How can a binder cover a patch where greasy side chains sit beside negatively charged ones? Burying hydrocarbon is favorable, but taking water away from a carboxylate has a cost. The target, a bacterial helix-turn-helix transcriptional regulator, poses this problem on a surface of helices and adjoining loops.

Target sequence: MEKMNKEIREYDKDVQFEIGQRIQKMRLKNNMKSIELAVELGITKNQMSRIENGRANCTIPQLFIMSQIFDCSSDYLMFGRKDKQENTLSLAQREAILKLLERCI

Starting binder, a 119-residue nanobody: EVQLVESGGGLVKPGGSLRLSCAASGFTLSDNRNFWFRQAPGKEREFVSAILPSGRTFYADSVKGRFTISRDNAKNSLYLQMNSLRAEDTAVYYCVTSLFRSGGMKRYWGQGTLVTVSS

Structure prediction before any mutation:
């Protein structure tokens, strides 16, 4: 099977703003003040504001922390892609299924 | 088992001082993000102060210059020195720690200690 060329979206100011808005949306959904998230990320309240308003990038470690705090995929934060979470197994459910499968072998 | 136990709350007059303590067990306090939160009657919980594993500290604007967070790693304990207390500082104060767990980072809360600032 041949590989096909993909269209790649460039990282620009619109992408940076969209990421910041999804971060803000998730922070508000989790009832967090900006200072609370800033502390979790190890940054100032001002830097938190700049990230949410698309004037600064978050770092990969910050994305890693935020996905855990918000209990959401980093793909959502970065790209706006939503999983069909109604059909997604939890970590506990996956572990239970794997243990069951081990017994069937 | 993770446990956070606050102590040191009480009644104090405006302008007074009080020192809160939080004894942690079941994990190493200095490896994690440690917080003080407070909740006044009829209000939502609010951030007061935090200290990171690096020792970097954070304060709410309403308490800057009056409150000092610290940590004693040998005793696995977190402290909040509260000076120049005001009536609006009256609240239940909570020791809080963010820990990595299976499935993500989770916050653990103590039972709280009551601070009353009244004439």
């Amino acid at each position: 099977m041949e590989k096909m060329n993909k269209e790649i979206r460039e990282y620009d100011k619109d992408v940076q703003f969209e990421i910041g808005q999804r971060i803000q949306k998730m922070r508000l959904k989790n009832n967090m003040k900006s200072i609370e998230l800033a502390v979790e990320l190890g940054i100032t309240k001002n830097q938190m504001s700049r990230i949410e308003n698309g004037r600064a990038n978050c770092t990969i470690p910050q994305l890693f922390i935020m996905s855990q705090i918000f209990d959401c995929s980093s793909d959502y934060l970065m790209f706006g892609r939503k999983d069909k979470q109604e059909n997604t197994l939890s970590l506990a459910q996956r572990e239970a299924i794997l243990k069951l499968l081990e017994r069937c072998i | 088992e993770v446990q956070l136990v606050e102590s040191g709350g009480g009644l104090v007059k405006p302008g007074g001082s009080l020192r809160l303590s939080c004894a942690a067990s079941g994990f190493t306090l200095s490896d994690n993000r440690n917080f003080w939160f407070r909740q006044a009657p009829g209000k939502e919980r609010e951030f007061v102060s935090a200290i990171l594993p690096s020792g970097r500290t954070f304060y709410a604007d309403s308490v800057k210059g009056r409150f000092t967070i610290s940590r004693d790693n040998a005793k696995n304990s977190l402290y909040l020195q509260m000076n120049s207390l005001r009536a609006e500082d009256t609240a239940v104060y909570y020791c809080v720690t963010s820990l990595f767990r299976s499935g993500g980072m989770k916050r653990y809360w103590g039972q709280g200690t009551l601070v009353t600032v009244s004439s």

Numbering runs sequentially along each chain, without an antibody scheme. All structures and binding effects here are computed, and would need experiments to confirm them.

## Candidate 1: position 52

Does valine in place of Leu52 reduce the binder's affinity? No, predicted affinity rises, and the mutation is kept. In the binder's CDR2 loop, both side chains rest against target Val39. The shorter valine may fit more comfortably, but the unchanged contact does not explain the gain.

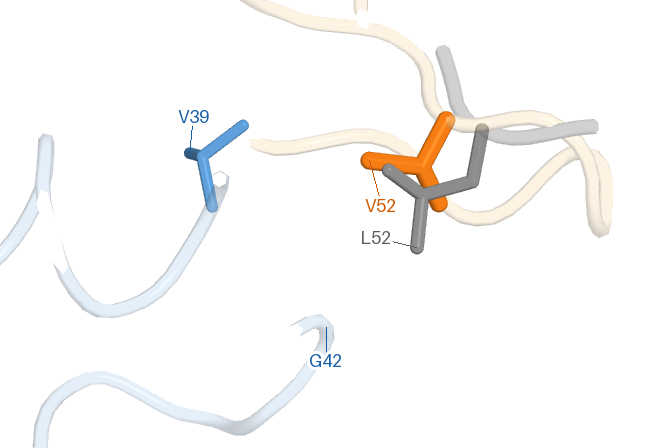
Valine (orange) in place of binder Leu52 (gray), with target Val39 and Gly42 (blue). In every panel, a dashed line is a polar contact in that particular model; the text counts only contacts that most of the models share.

## Candidate 2: position 104

Should we expect arginine in place of Gly104 to leave binding intact, or change it? Change it for the worse, by prediction, so glycine stays. This CDR3 glycine only grazes target Gln68. Arginine forms a salt bridge with target Asp71, but binder Phe100 loses its packing against target Ile65 and Ile69, apparently a poor exchange.

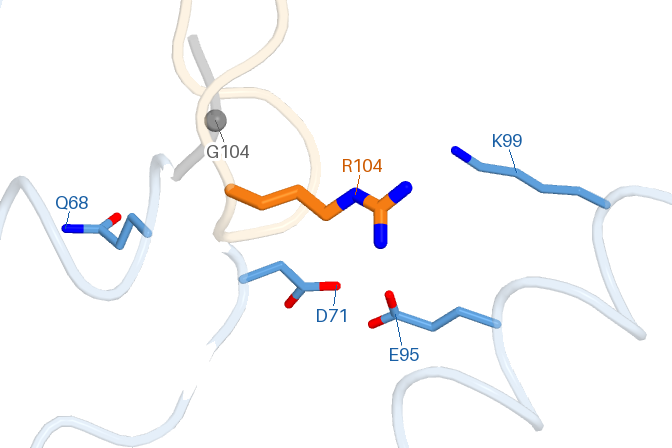
Arginine in place of Gly104, with target Gln68, Asp71, Glu95 and Lys99.

## Candidate 3: position 33

If histidine in place of Arg33 were adopted, would it be worth keeping? No, predicted binding declines steeply. From CDR1, arginine lies against target Glu40, pairs with its charge and hydrogen-bonds to its backbone. With histidine, no reliable bound arrangement emerges, perhaps because this shorter, mostly neutral side chain cannot do the same jobs.

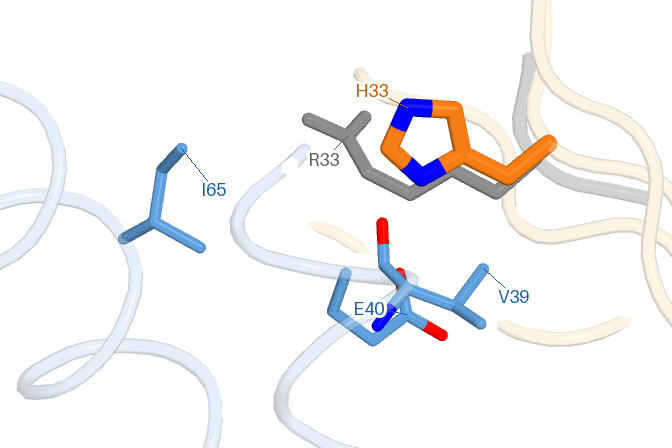
Histidine in place of Arg33, with target Val39, Glu40 and Ile65.

## Candidate 4: position 58

How does tyrosine in place of Phe58 fare against the best design so far? It is predicted to fare better, and is carried forward with Val52. The CDR2 ring still covers target Val39 and Ile43, and now also meets Ala38 and hydrogen-bonds to the Ile43 backbone. The hydroxyl seems to add a polar anchor without sacrificing packing.

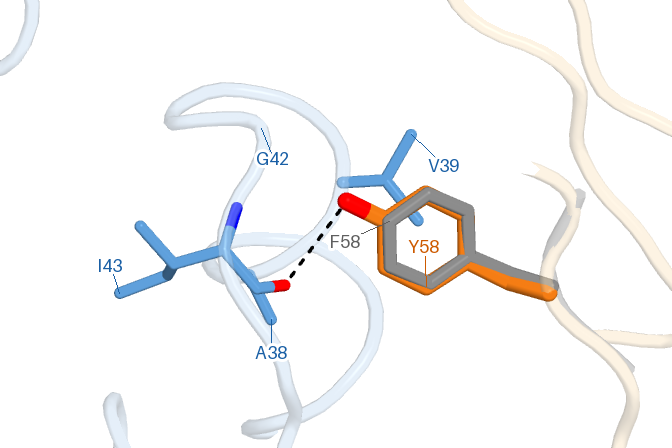
Tyrosine in place of Phe58, with target Ala38, Val39, Gly42 and Ile43.

## Candidate 5: position 107

Would a binder with tyrosine in place of Arg107 bind better or worse? Worse, in the prediction, so arginine stays. Its salt bridges from CDR3 to target Glu36 and Glu40 give way to a hydrogen bond with Glu40. Binder Met105 gains contact with that glutamate, but binder Arg33, Phe35 and Phe100 all lose interactions. The acidic pair probably favors a positive partner.

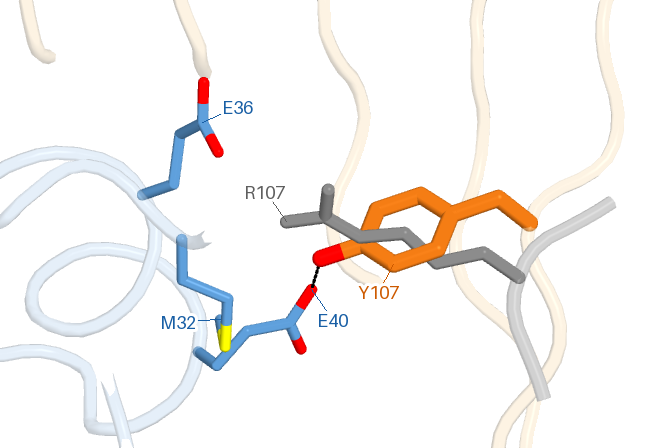
Tyrosine in place of Arg107, with target Met32, Glu36 and Glu40.

## Candidate 6: position 98

Does aspartate in place of Ser98 reduce affinity? Yes, computed affinity falls, and the mutation is dropped. The CDR3 serine hydrogen-bonds to target Glu40, whereas aspartate brings its own negative charge against that carboxylate. Repulsion is a likely cost, and binder Phe35 also loses contact with the glutamate.

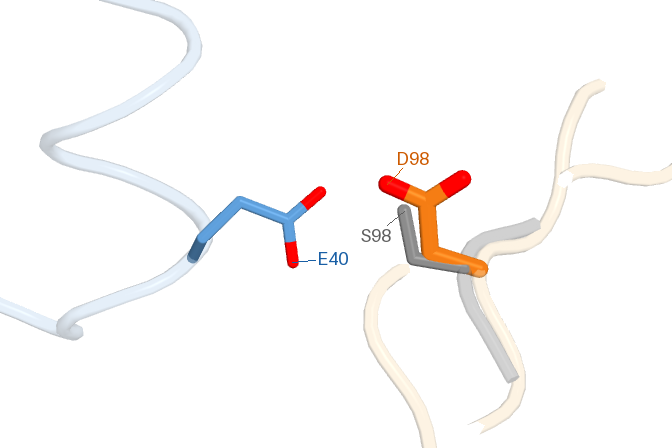
Aspartate in place of Ser98, with target Glu40.

## Candidate 7: position 98

Should we expect lysine in place of Ser98 to leave binding intact, or change it? Predicted binding changes greatly for the worse. Lysine trades serine's hydrogen bond for a salt bridge with target Glu40, and new polar contacts appear elsewhere. Yet binder Phe35, Val52 and Phe100 lose packing against target Glu40, Val39 and Ile65, respectively. The long side chain may unsettle the interface despite its complementary charge, and serine stays.

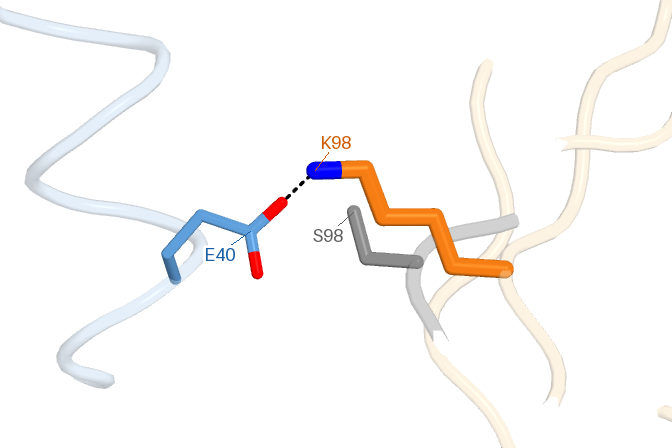
Lysine in place of Ser98, with target Glu40.

## Candidate 8: positions 33, 56 and 105

Would asparagine in place of both Arg33 and Arg56, with arginine in place of Met105, be worth keeping? No, modelled binding declines. Binder Asn33 hydrogen-bonds to target Val39 and Glu40 but has no salt bridge, and Asn56 in CDR2 gives up faint contacts. In CDR3, Arg105 pairs with target Glu40 instead of packing against Ile69, while binder Val52 and Phe100 lose hydrophobic contacts. No single mutation can be blamed.

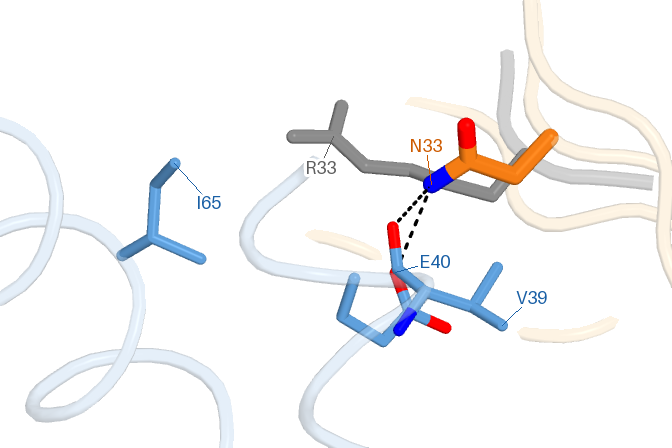
Asparagine in place of Arg33, with target Val39, Glu40 and Ile65.

## Candidate 9: position 33

How does tyrosine in place of Arg33 fare against the best design so far? Far worse, by prediction, and it is discarded. The binder cannot be placed on the target with confidence. Tyrosine offers bulk and a hydroxyl, but presumably cannot replace the flexible, charged arm that lies along target Val39 and holds Glu40.

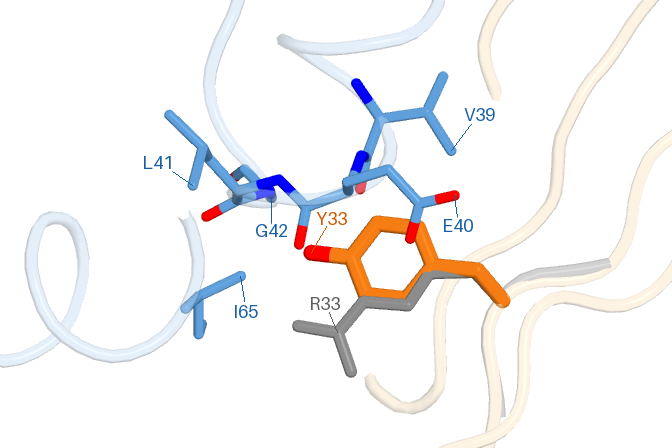
Tyrosine in place of Arg33, overlaid on the earlier design's pose, with target Val39, Glu40 and Ile65.

## Candidate 10: position 50

Would the variant with tyrosine in place of Ala50 hold the target more or less tightly than the best design so far? Much less tightly, computation suggests, so alanine stays. Its methyl group in CDR2 sits directly against target Val39. The variant has no dependable bound structure, plausibly because a large ring finds no room there.

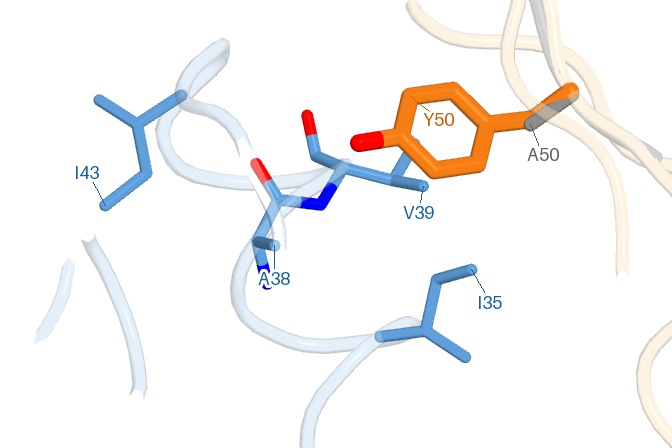
Tyrosine in place of Ala50, overlaid on the earlier design's pose, with target Ile35, Ala38, Val39 and Ile43.

## Candidate 11: positions 35, 50 and 56

Do histidine in place of Phe35, glycine in place of Ala50 and tyrosine in place of Arg56 reduce affinity? Yes, predicted affinity drops sharply, and none is kept. Binder Phe35, in CDR1, and Ala50 both cover target Val39, while binder Arg56 only brushes the surface. No convincing complex results. Thinner hydrophobic cover may be responsible, though the mutations cannot be separated.

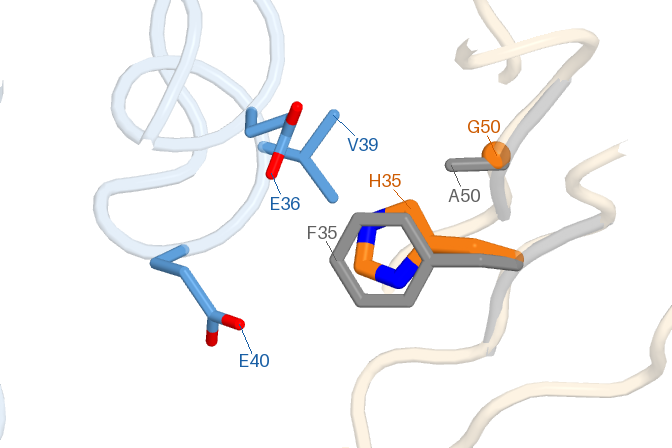
Histidine and glycine in place of Phe35 and Ala50, overlaid on the earlier design's pose, with target Glu36, Val39 and Glu40.

## Candidate 12: position 107

Should we expect leucine in place of Arg107 to preserve binding, or change it? The predicted change is much for the worse, and arginine remains. Leucine loses the salt bridges to target Glu36 and Glu40 and scarcely reaches the latter, while binder Arg33 and Phe100 also lose contacts. Unlike tyrosine, leucine cannot even offer a side-chain hydrogen bond, which may explain the larger penalty.

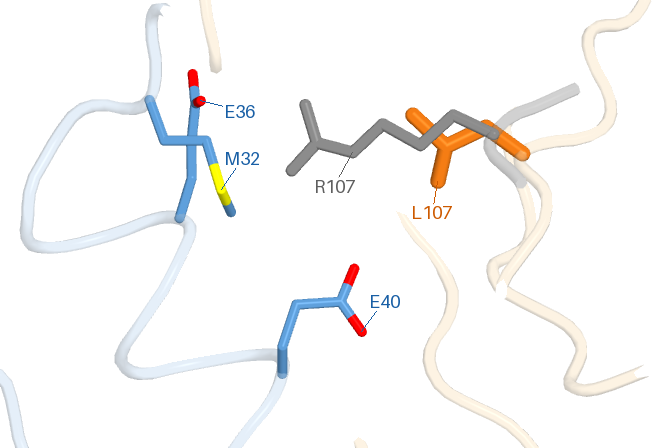
Leucine in place of Arg107, with target Met32, Glu36 and Glu40.

## Candidate 13: positions 52, 56 and 105

Would isoleucine in place of Val52, lysine in place of Arg56 and tyrosine in place of Met105 be worth keeping? Yes, predicted binding improves, and all three carry forward. Binder Tyr105 retains methionine's contact with target Ile69 and adds packing and a hydrogen bond to Glu40. Binder Ile52 touches target Val39 more lightly than valine does, and the lysine, like the arginine, only skims the target. Tyrosine's mixed character plausibly helps, but the gain belongs to the set.

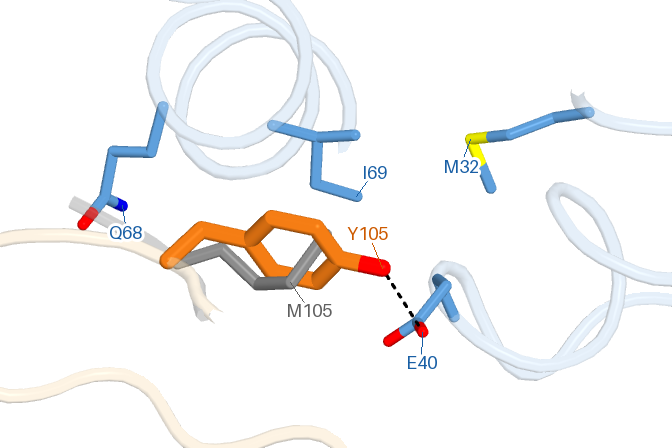
Tyrosine in place of Met105, with target Met32, Glu40, Gln68 and Ile69.

## Candidate 14: position 58

How does proline in place of Tyr58 fare against the best design so far? It is predicted to fare far worse, and is dropped. Proline contacts target Ile35 and Val39 but loses Ala38 and Ile43, including the backbone hydrogen bond. Binder Phe100 also slips off target Ile69. Proline probably lacks the reach, and may strain the binder's backbone.

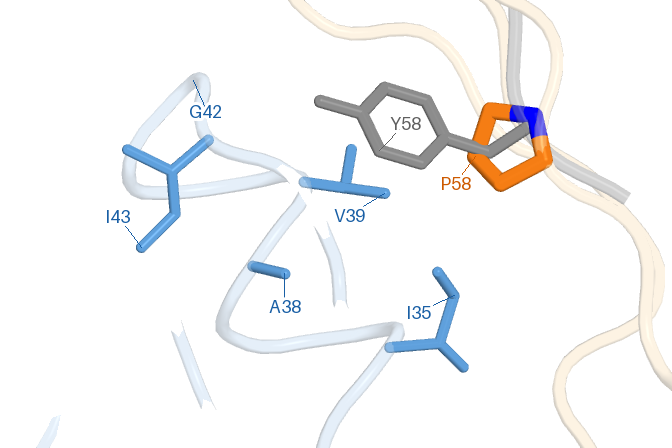
Proline in place of Tyr58, with target Ile35, Ala38, Val39 and Ile43.

## Candidate 15: positions 33, 35 and 52

Would a binder with histidine in place of Arg33, alanine in place of Phe35 and tryptophan in place of Ile52 bind better or worse? Far worse, by prediction, so the set is rejected. No trustworthy binding geometry is found. The mutations remove side chains that hold target Val39 and Glu40 and add bulk at a light contact. This histidine is already very costly alone in an earlier design, so little can be concluded about the others.

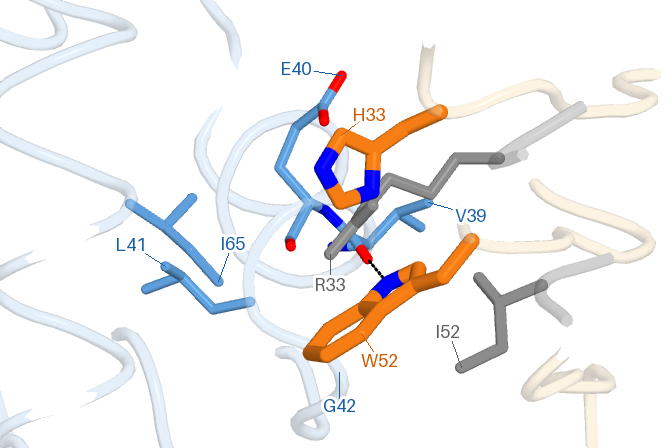
Histidine and tryptophan in place of Arg33 and Ile52, with target Val39, Glu40 and Gly42.

## Candidate 16: positions 52, 58 and 100

Do leucine in place of Ile52, tryptophan in place of Tyr58 and aspartate in place of Phe100 reduce affinity? Yes, expected affinity falls heavily, and none is retained. The binder's placement becomes uncertain. Aspartate seems ill suited to replace the CDR3 ring covering target Ile65, Gln68 and Ile69, and tryptophan lacks the hydroxyl for target Ile43, but their shares of the loss are unknown.

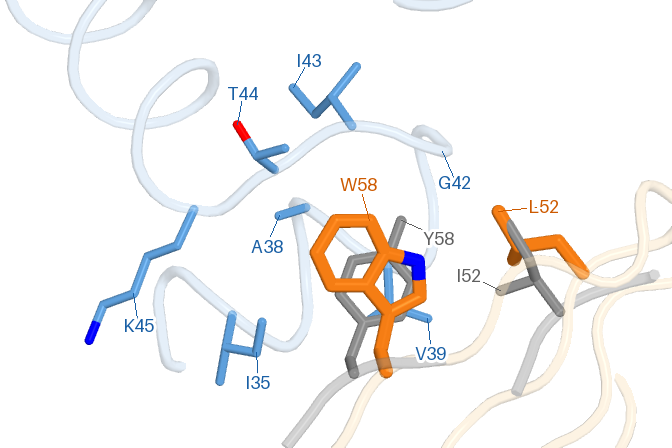
Tryptophan and leucine in place of Tyr58 and Ile52, with target Ala38, Val39, Gly42 and Ile43.

## Candidate 17: position 58

Should we expect valine in place of Tyr58 to leave binding intact, or change it? Modelled binding changes sharply for the worse, so tyrosine stays. Valine meets target Ile35 and Val39 but no longer Ala38 or Ile43. A new hydrogen bond from binder Arg33 to the target's Val39 backbone apparently cannot compensate.

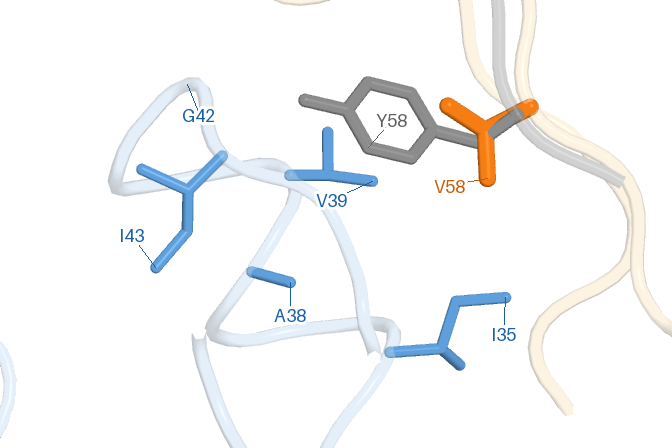
Valine in place of Tyr58, with target Ile35, Ala38, Val39 and Ile43.

## Candidate 18: position 58

If isoleucine in place of Tyr58 were adopted, would it be worth keeping? No, predicted binding declines greatly. Like valine, it contacts target Ile35 and Val39 while giving up Ala38 and Ile43, and binder Tyr105 loses its packing against target Glu40. Hydrophobicity alone seems no substitute for the ring's shape and reach.

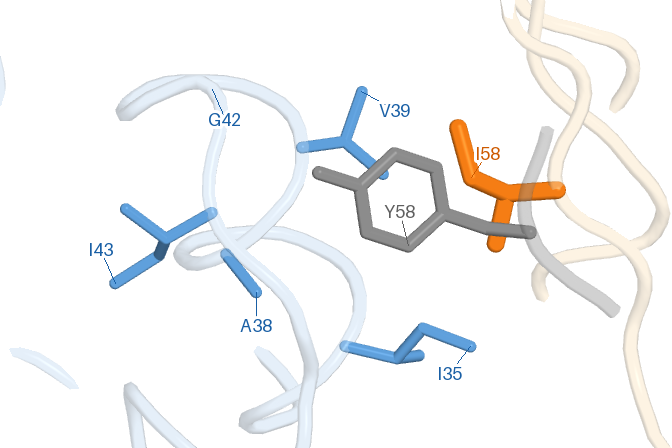
Isoleucine in place of Tyr58, with target Ile35, Ala38, Val39 and Ile43.

## What the target favors

The best design overall is candidate 13, predicted to bind far better than the start. It carries isoleucine in place of Leu52, lysine in place of Arg56, tyrosine in place of Phe58 and tyrosine in place of Met105.

Final sequence: EVQLVESGGGLVKPGGSLRLSCAASGFTLSDNRNFWFRQAPGKEREFVSAIIPSGKTYYADSVKGRFTISRDNAKNSLYLQMNSLRAEDTAVYYCVTSLFRSGGYKRYWGQGTLVTVSS

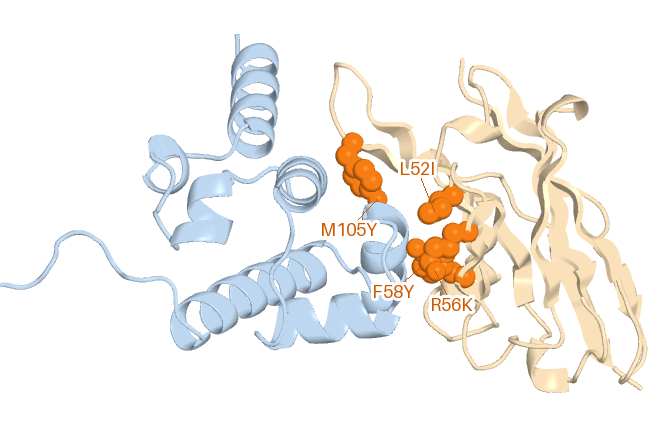
The final complex, with the target pale blue, the binder pale orange and side chains that differ from the start as orange spheres.

Around target Glu36 and Glu40, the predictions favor arginine at binder positions 33 and 107 and a small, neutral hydrogen-bonding serine at 98. Around target Val39, they favor the hydrophobic cover of binder Phe35 and a compact Ala50, with framework Phe37 and Phe47, never varied here, lying along the same helix. Binder position 58 does best with tyrosine, which both packs and reaches the target's Ile43 backbone. Binder Phe100 and Tyr105 cover the patch around target Ile69, although these positions, like 35 and 56, change only in combinations. Binder positions 52 and 56 make light contact and appear to accept conservative mutations.

The predictions argue against removing either key arginine, crowding position 50, putting either charge at 98 or trading the ring at 58 for an aliphatic side chain. They also disfavor new salt bridges that come at the expense of hydrophobic packing.